Researcher: The target is a glycoside hydrolase family 24 protein from Gigasporaceae, possibly a single domain of it: MEPMSSDDALNKFRSKLQTYEQHVRYYVKKSLNNDQFDALVSFAYNVGEEGIKNLANVINTNGFSEVRSKMAEYNKITDKNGAKVISNGLANRRTFEADMFESKITTCPGVSKNCNGGCKK

The starting nanobody, numbered sequentially along its chain, is: QVQLVESGGGLVQAGGSLRLSCTASGRRFIPYFRAWFRQAPGKEREFLATVSADGTFTYYMDSVKGRFTISRDKGKNTVYLQMDSLKPEDTAVYYCTAFRLSRLSEFYWGQGTQVTVSS

The two are predicted to dock like this:
């Protein structure tokens, strides 16, 4: 069998995320920049269709101001006794996704603008 | 200017291991997927593996699954490729890349590092 081309391989990779990309595009009615889209796909992949639908409802109604707080609600796992407990891993993931959505990942500490190079003092 | 720099290539015996590193300049690529490709002489460039910005989503091509591990620390500029159980057919120039799901036509490429696996 001939080796798969880079385009075919990337399409196969993308098919693993296709459902969640489609959910973001379908449910979110506001325009998204690249940071926002990638953050929402990461969120959707982890929390599933109902979660991204709920977040999209907030976005569609209130704009982007409540995205961080809504994402933060998705920070629990079910333990072996059936109780819902906070997962530090999920909480950290929600913070990272919200930081990405707000384009804060590329921002230097103490500076509001995007810092494409190293942070400058 | 080149914004991605690979290191860690070299000569290794079959069955051996190497760890490649790729450092991005600045914070531009922190929200990007990072990936590794390779190209052997006379062959097309081959996609190998990719990792999400937070390090929690990975995808591997079958040719390297189980032998290679891609990783990065969340929010860091450096991505790694741990290559175990190396074979002579793994001999190639290895390239790291950065890309976004929203813009799959926009890949950023390093200059590459040579890996040579002797029998």

Modeller: All structures and binding effects here come from computer predictions rather than measurements.

Researcher: The first trial gives the binder proline in place of Ile30 in CDR1 and tryptophan in place of Leu104 in CDR3. The old residues touch target Ile105 and Arg14, respectively. What happens?

Modeller: The pair is expected to reduce affinity, so the starting design remains the reference on which substitutions are made. Trp104 reaches target Leu10 as well as Arg14, but Pro30 only grazes target Thr107. The binder shifts, and its Arg27 loses a hydrogen bond to target Ile105. Disturbing CDR1 may outweigh the added contact.

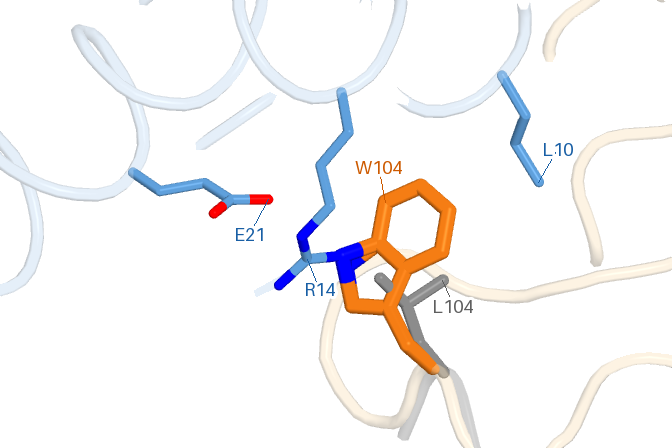
Tryptophan in place of Leu104 near target Leu10, Arg14 and Glu21, with the old side chain gray, the new one orange and target residues blue. These views use one predicted model apiece and draw its polar contacts as dashes; some don't hold up in repeat predictions, and the text doesn't count them.

Researcher: What about aspartate in place of Arg28 and lysine in place of Tyr59? Arg28 skims target Thr106 and Asn116, while Tyr59 in CDR2 lies against target Lys12, Phe13 and Lys16.

Modeller: The calculation strongly disfavors this and gives no reliable placement for the binder. Trading an aromatic ring for a positive charge between target lysines could be costly, though the substitutions cannot be separated.

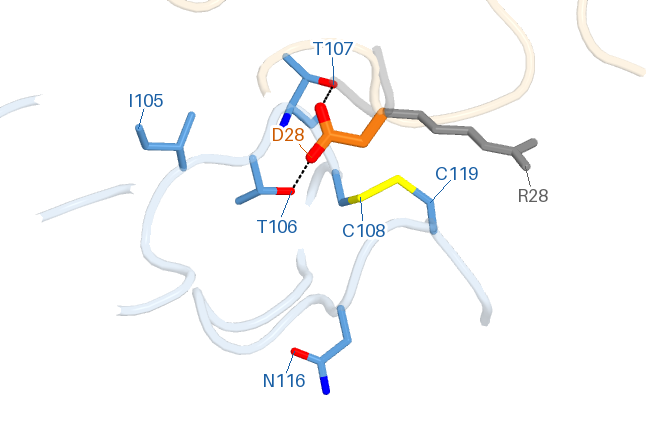
Aspartate in place of Arg28, with target residues including Thr106 and Asn116.

Researcher: Take aspartate in place of Phe33 and lysine in place of Arg100. Phe33 in CDR1 meets target Phe13. Arg100 in CDR3 hydrogen-bonds to the target's Asn34 backbone and forms salt bridges with its Asp35 and Asp38.

Modeller: That underperforms badly in silico, and the new contacts are uncertain. Aspartate probably suits an aromatic neighbor poorly, while lysine keeps arginine's charge without its broad hydrogen-bonding head.

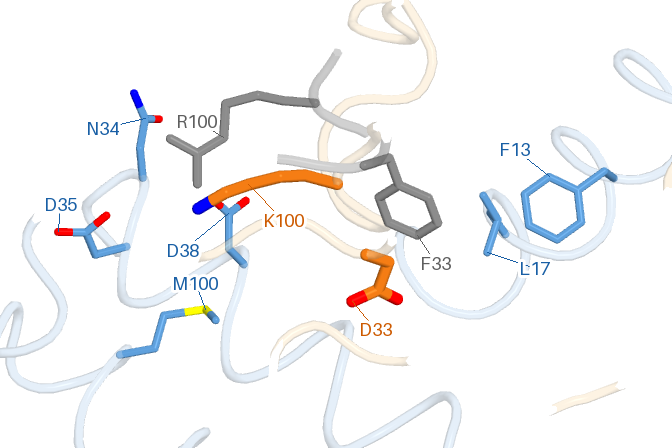
Lysine in place of Arg100 and aspartate in place of Phe33, near target Phe13, Asn34, Asp35 and Asp38.

Researcher: How about serine in place of Ala53, which touches target Phe96 from CDR2, and tyrosine in place of Phe107, which touches target Leu10 from CDR3?

Modeller: Together they are expected to hurt. Both keep their partners, while binder Phe99 gains target Leu10 and binder Phe57 loses target Leu17. The contacts explain little, though hydroxyls may be unwelcome against these nonpolar surfaces.

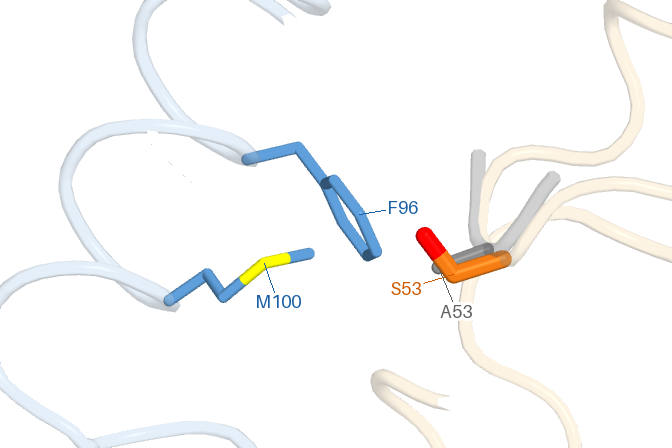
Serine in place of Ala53, beside target Phe96 and Met100.

Researcher: And alanine in place of Thr50, with valine in place of Ala53? These CDR2 residues rest against target Phe13 and Phe96, respectively.

Modeller: Predicted affinity falls sharply, and no dependable complex emerges. Alanine might leave a gap, or valine might crowd a spot suited to a methyl group.

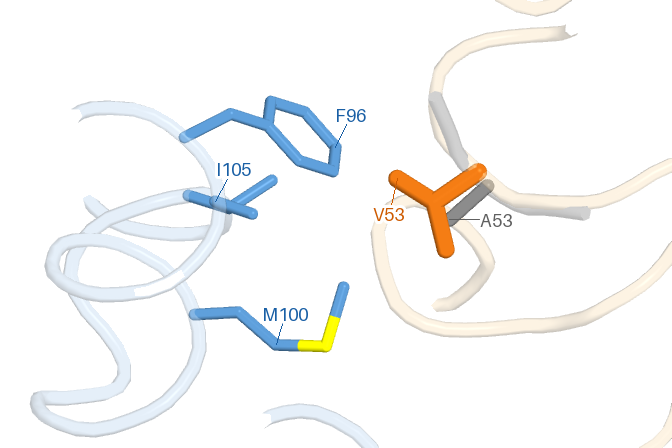
Valine in place of Ala53, laid onto the earlier design's pose near target Phe96, Met100 and Ile105.

Researcher: Next is alanine in place of Arg27 and isoleucine in place of Asp54. Arg27 in CDR1 bonds to the target's Ile105 backbone and touches its Thr106 and Cys119. Asp54 in CDR2 forms a salt bridge with target Arg93.

Modeller: Expected affinity is about unchanged, and the reference stays. Ala27 touches target Thr106 and Pro109, Ile54 lies against target Arg93 and Phe96, and binder Ile30 also reaches that Phe96. Either the polar bonds matter little or the new packing offsets their loss.

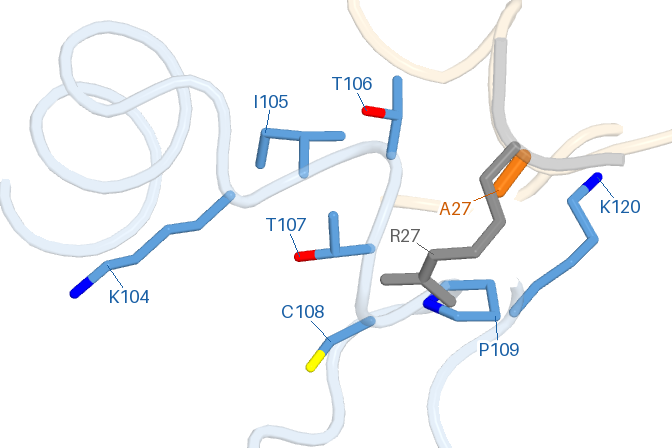
Alanine in place of Arg27, near target Ile105, Thr106 and Pro109.

Researcher: Suppose we have lysine in place of Arg27, by that same target loop, and valine in place of Thr56, which hydrogen-bonds to target Arg93 from CDR2?

Modeller: This is disfavored by the calculation, with no trustworthy geometry. Valine lacks the bonding hydroxyl, a plausible cost, although lysine may contribute.

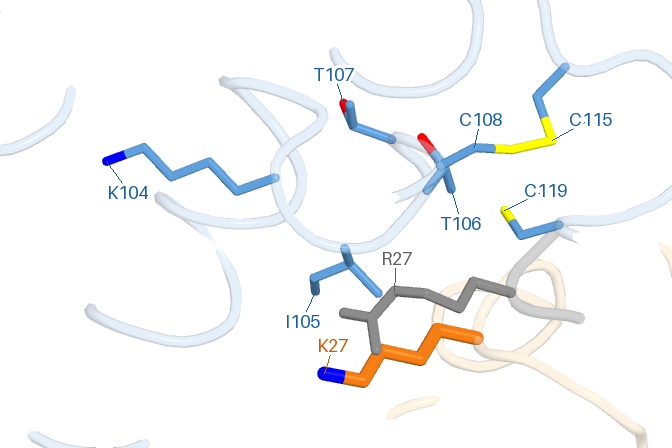
Lysine in place of Arg27, near target Ile105, Thr106 and Cys119.

Researcher: What of glycine in place of Phe33 and tryptophan in place of Arg103? Phe33 contacts target Phe13, whereas Arg103 in CDR3 hardly reaches target Asn34.

Modeller: They are expected to hurt a great deal. The binder's position is unresolved, but glycine removes the ring and may loosen CDR1, and the bulky tryptophan could add strain.

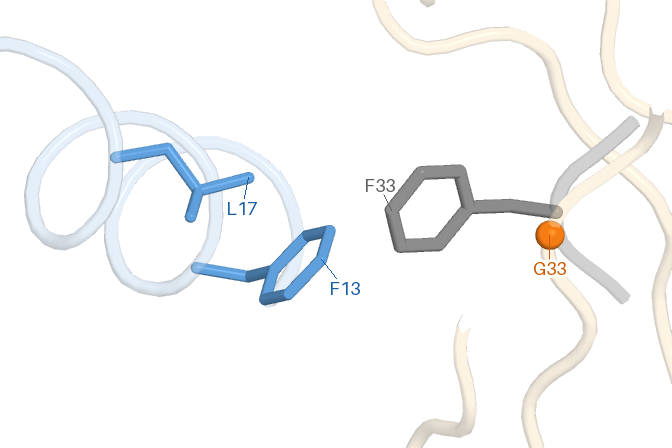
Glycine in place of Phe33, beside target Phe13 and Leu17.

Researcher: Consider isoleucine in place of Phe57 and phenylalanine in place of Leu104. Phe57 in CDR2 touches target Phe13, Leu17 and Tyr45, and Leu104 touches target Arg14.

Modeller: This outperforms in silico and becomes the reference. Ile57 keeps target Phe13 and Tyr45, and Phe104 keeps target Arg14. Binder Thr56 settles against target Arg93, while binder Phe107 eases away from target Leu10. A ring may suit arginine's flat, charged group, but neither substitution earns the credit alone.

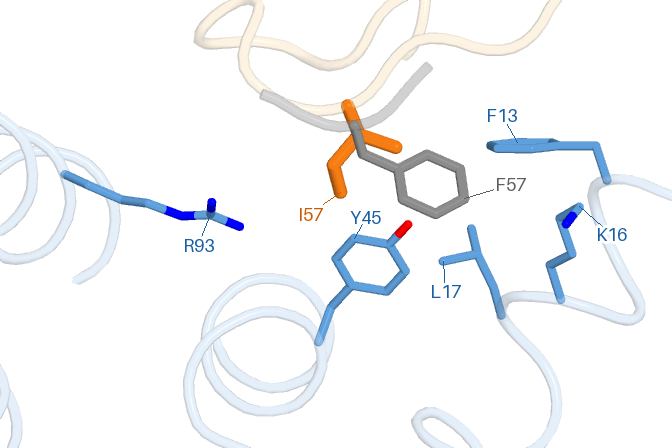
Isoleucine in place of Phe57, near target Phe13, Leu17 and Tyr45.

Researcher: On that design, what about serine in place of Thr56, next to target Arg93, and isoleucine in place of Leu101, which meets target Leu17 and Val41 from CDR3?

Modeller: The pair is expected to enhance affinity, and both carry forward. Ser56 hydrogen-bonds to target Arg93. Ile101 touches target Glu21 and Val41, and its backbone bonds to target Arg14. Binder Phe104 gains target Leu10, although binder Ser102 loses its bond to target Asn34. The altered branching may seat CDR3 better.

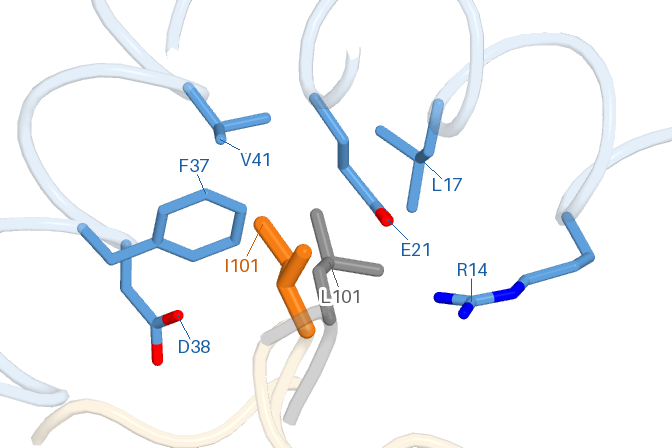
Isoleucine in place of Leu101, near target Arg14, Leu17, Glu21 and Val41.

Researcher: Now isoleucine in place of Phe33, against target Phe13, and tyrosine in place of Phe107, which at this point just brushes target Leu10?

Modeller: The calculation disfavors it heavily. Ile33 still touches target Phe13 and Tyr107 closes on target Leu10, but binder Ile57 loses target Phe13. Gains elsewhere, including a salt bridge from binder Asp54 to target Arg93, leave the size of the drop unexplained. Position 33 may need an aromatic shape.

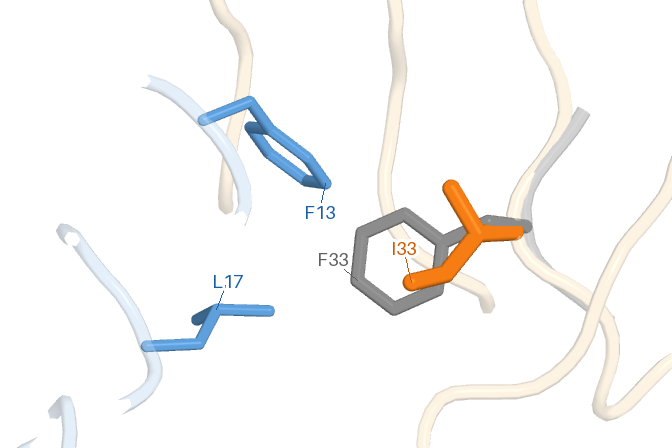
Isoleucine in place of Phe33, beside target Phe13 and Leu17.

Researcher: How does tryptophan in place of Pro31 fare with isoleucine in place of Asp54? Pro31 in CDR1 contacts target Met100, Ile105 and Thr106, and Asp54 contacts target Phe96.

Modeller: It underperforms the reference in silico. Trp31 spreads across target Phe96, Asp99, Met100, Lys104 and Ile105, and Ile54 adds target Arg93. However, the binder moves and its Ser56 no longer nestles against that arginine. Since Ile54 also appears in a neutral pair, tryptophan's bulk is the likelier, unproven, cause.

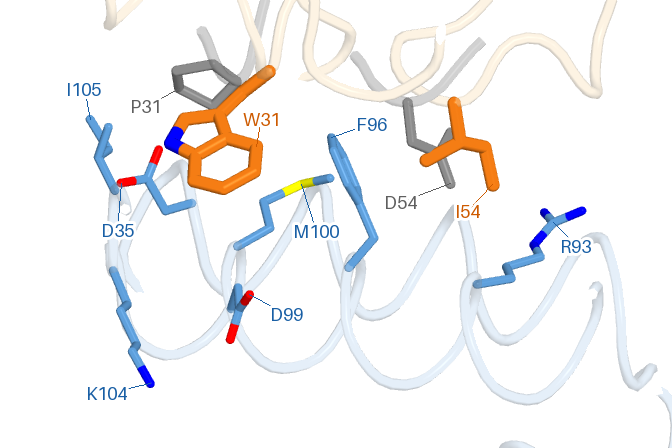
Tryptophan in place of Pro31 and isoleucine in place of Asp54, near target Arg93, Phe96, Met100 and Ile105.

Researcher: What about restoring leucine in place of Ile101 and leucine in place of Phe104? Ile101 engages target Arg14, Glu21 and Val41, while Phe104 covers target Leu10 and Arg14.

Modeller: The reversal is expected to reduce affinity. Leu101 touches target Leu17 and Val41 but lacks the backbone bond to target Arg14, which Leu104 scarcely reaches. Binder Ser102 regains its bond to target Asn34, suggesting that the hold around the arginine matters more.

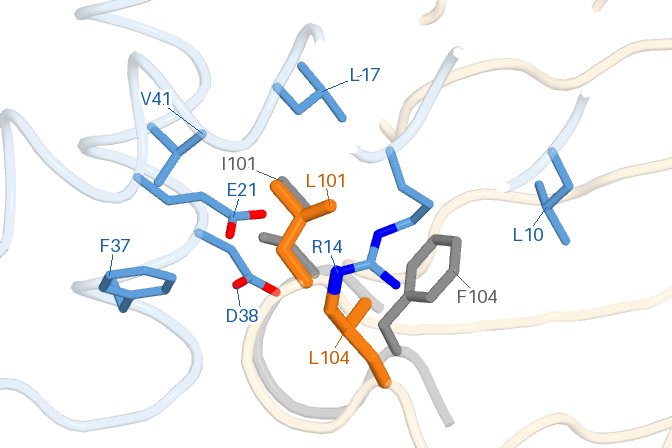
Leucine in place of both Ile101 and Phe104, near target Leu10, Arg14, Leu17 and Val41.

Researcher: And proline in place of Phe33 with serine in place of Asp54, where the old residues touch target Phe13 and Phe96, respectively?

Modeller: A large loss of affinity is predicted, without a credible bound arrangement. Losing the ring again seems the likeliest reason, and proline may also distort the backbone.

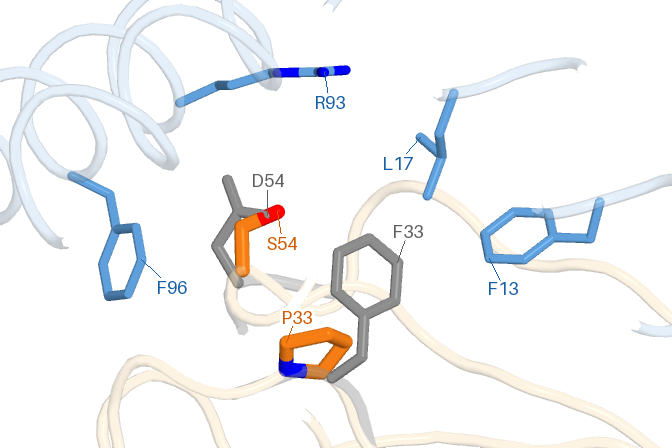
Serine in place of Asp54 and proline in place of Phe33, laid onto the earlier design's pose near target Phe13, Arg93 and Phe96.

Researcher: Take tyrosine in place of Arg27 and tyrosine in place of Ile101. Arg27 engages the target's Ile105 backbone and Cys119, and Ile101 its Arg14, Glu21 and Val41.

Modeller: This trial is expected to hurt. Tyr27 touches target Pro109 instead, and binder Pro31 loses target Ile105. Tyr101 meets target Leu17, Asp38, Val41 and Ser42. Both old hydrogen bonds disappear, and the larger ring at 101 may displace CDR3.

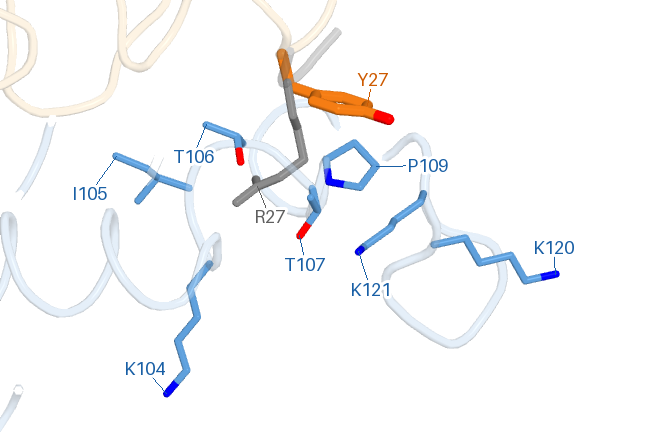
Tyrosine in place of Arg27, near target Ile105, Thr106 and Pro109.

Researcher: What happens with histidine in place of Arg100 and leucine in place of Phe104? Arg100 touches target Asn34 and pairs with target Asp35 and Asp38. Phe104 lies over target Leu10 and Arg14.

Modeller: The variant underperforms severely in silico. His100 hydrogen-bonds to target Asp38 and, through its backbone, target Arg14, but the salt bridges vanish and Leu104 makes only faint contact. The binder shifts, and its Ser102 releases target Asp38. Mostly neutral histidine probably cannot replace arginine at this acidic patch, though losing Phe104 may also count.

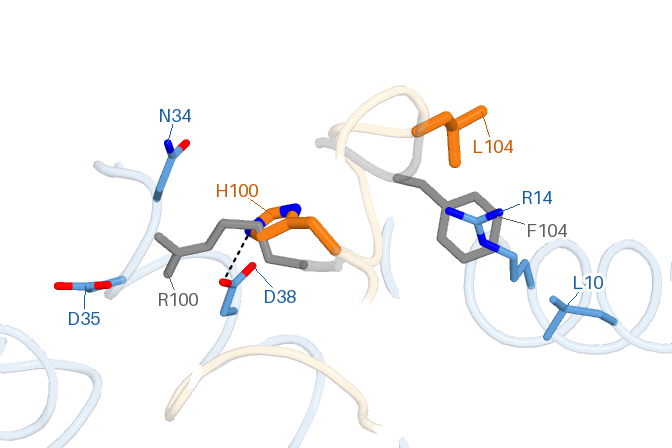
Histidine in place of Arg100 and leucine in place of Phe104, near target Arg14, Asp35 and Asp38.

Researcher: How about leucine in place of Ile30 and lysine in place of Pro31? Both old residues touch target Ile105, and Pro31 also meets target Met100 and Thr106.

Modeller: The calculation favors this pair, making it the reference. Lys31 forms a salt bridge with target Asp35 and lies along target Met100, Ile105 and Thr107. Leu30 makes only glancing contacts, binder Arg27 loses its hydrogen bond, and binder Phe104 gains target Leu17. Lysine plausibly adds favorable charge while its stem preserves packing, though its effect is not isolated.

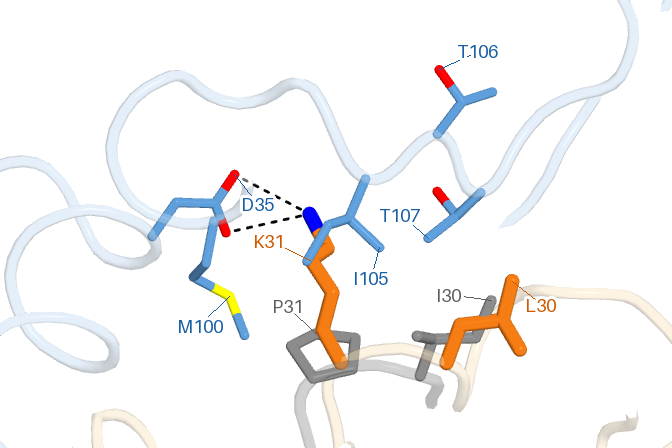
Lysine in place of Pro31 and leucine in place of Ile30, near target Asp35, Met100, Ile105 and Thr107.

Researcher: Which design is best overall?

Modeller: That one, carrying Leu30, Lys31, Ser56, Ile57, Ile101 and Phe104. It far outperforms the start in silico, with a confidently predicted interface: QVQLVESGGGLVQAGGSLRLSCTASGRRFLKYFRAWFRQAPGKEREFLATVSADGSITYYMDSVKGRFTISRDKGKNTVYLQMDSLKPEDTAVYYCTAFRISRFSEFYWGQGTQVTVSS

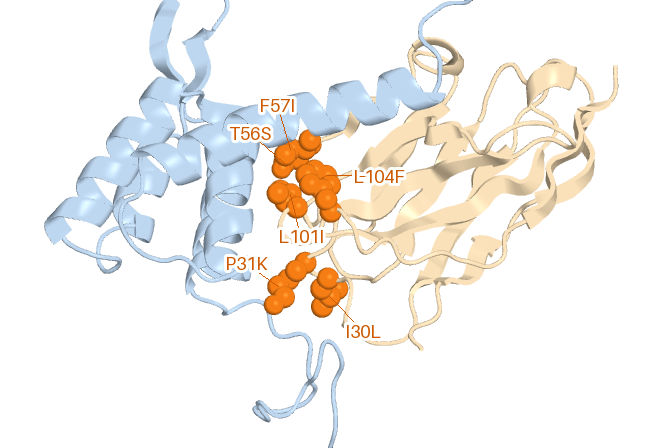
The final complex, with the target pale blue, the binder pale orange and side chains that differ from the start as orange spheres.

Researcher: So what does this target want from a binder?

Modeller: Substitutions come in pairs here, so preferences at single positions are inferences. The predictions favor positive charge facing the target's acidic patch, with binder Arg100 reaching target Asp35 and Asp38, and binder Lys31 joining it at Asp35. They favor aromatic binder side chains at 33, against target Phe13, and at 104, against target Arg14. Isoleucine suits binder positions 57 and 101, by target Tyr45 and Val41, and a small hydroxyl side chain at 56 suits target Arg93. They also favor keeping binder Thr50 and Tyr59 around target Phe13, and binder Ala53 against target Phe96.

The predictions most consistently disfavor removing binder Phe33 or replacing Arg100, even with lysine. Variants with large rings at binder positions 31 or 101, or added hydroxyls at 53 or 107, also underperform in silico, even when the new side chain touches more of the target.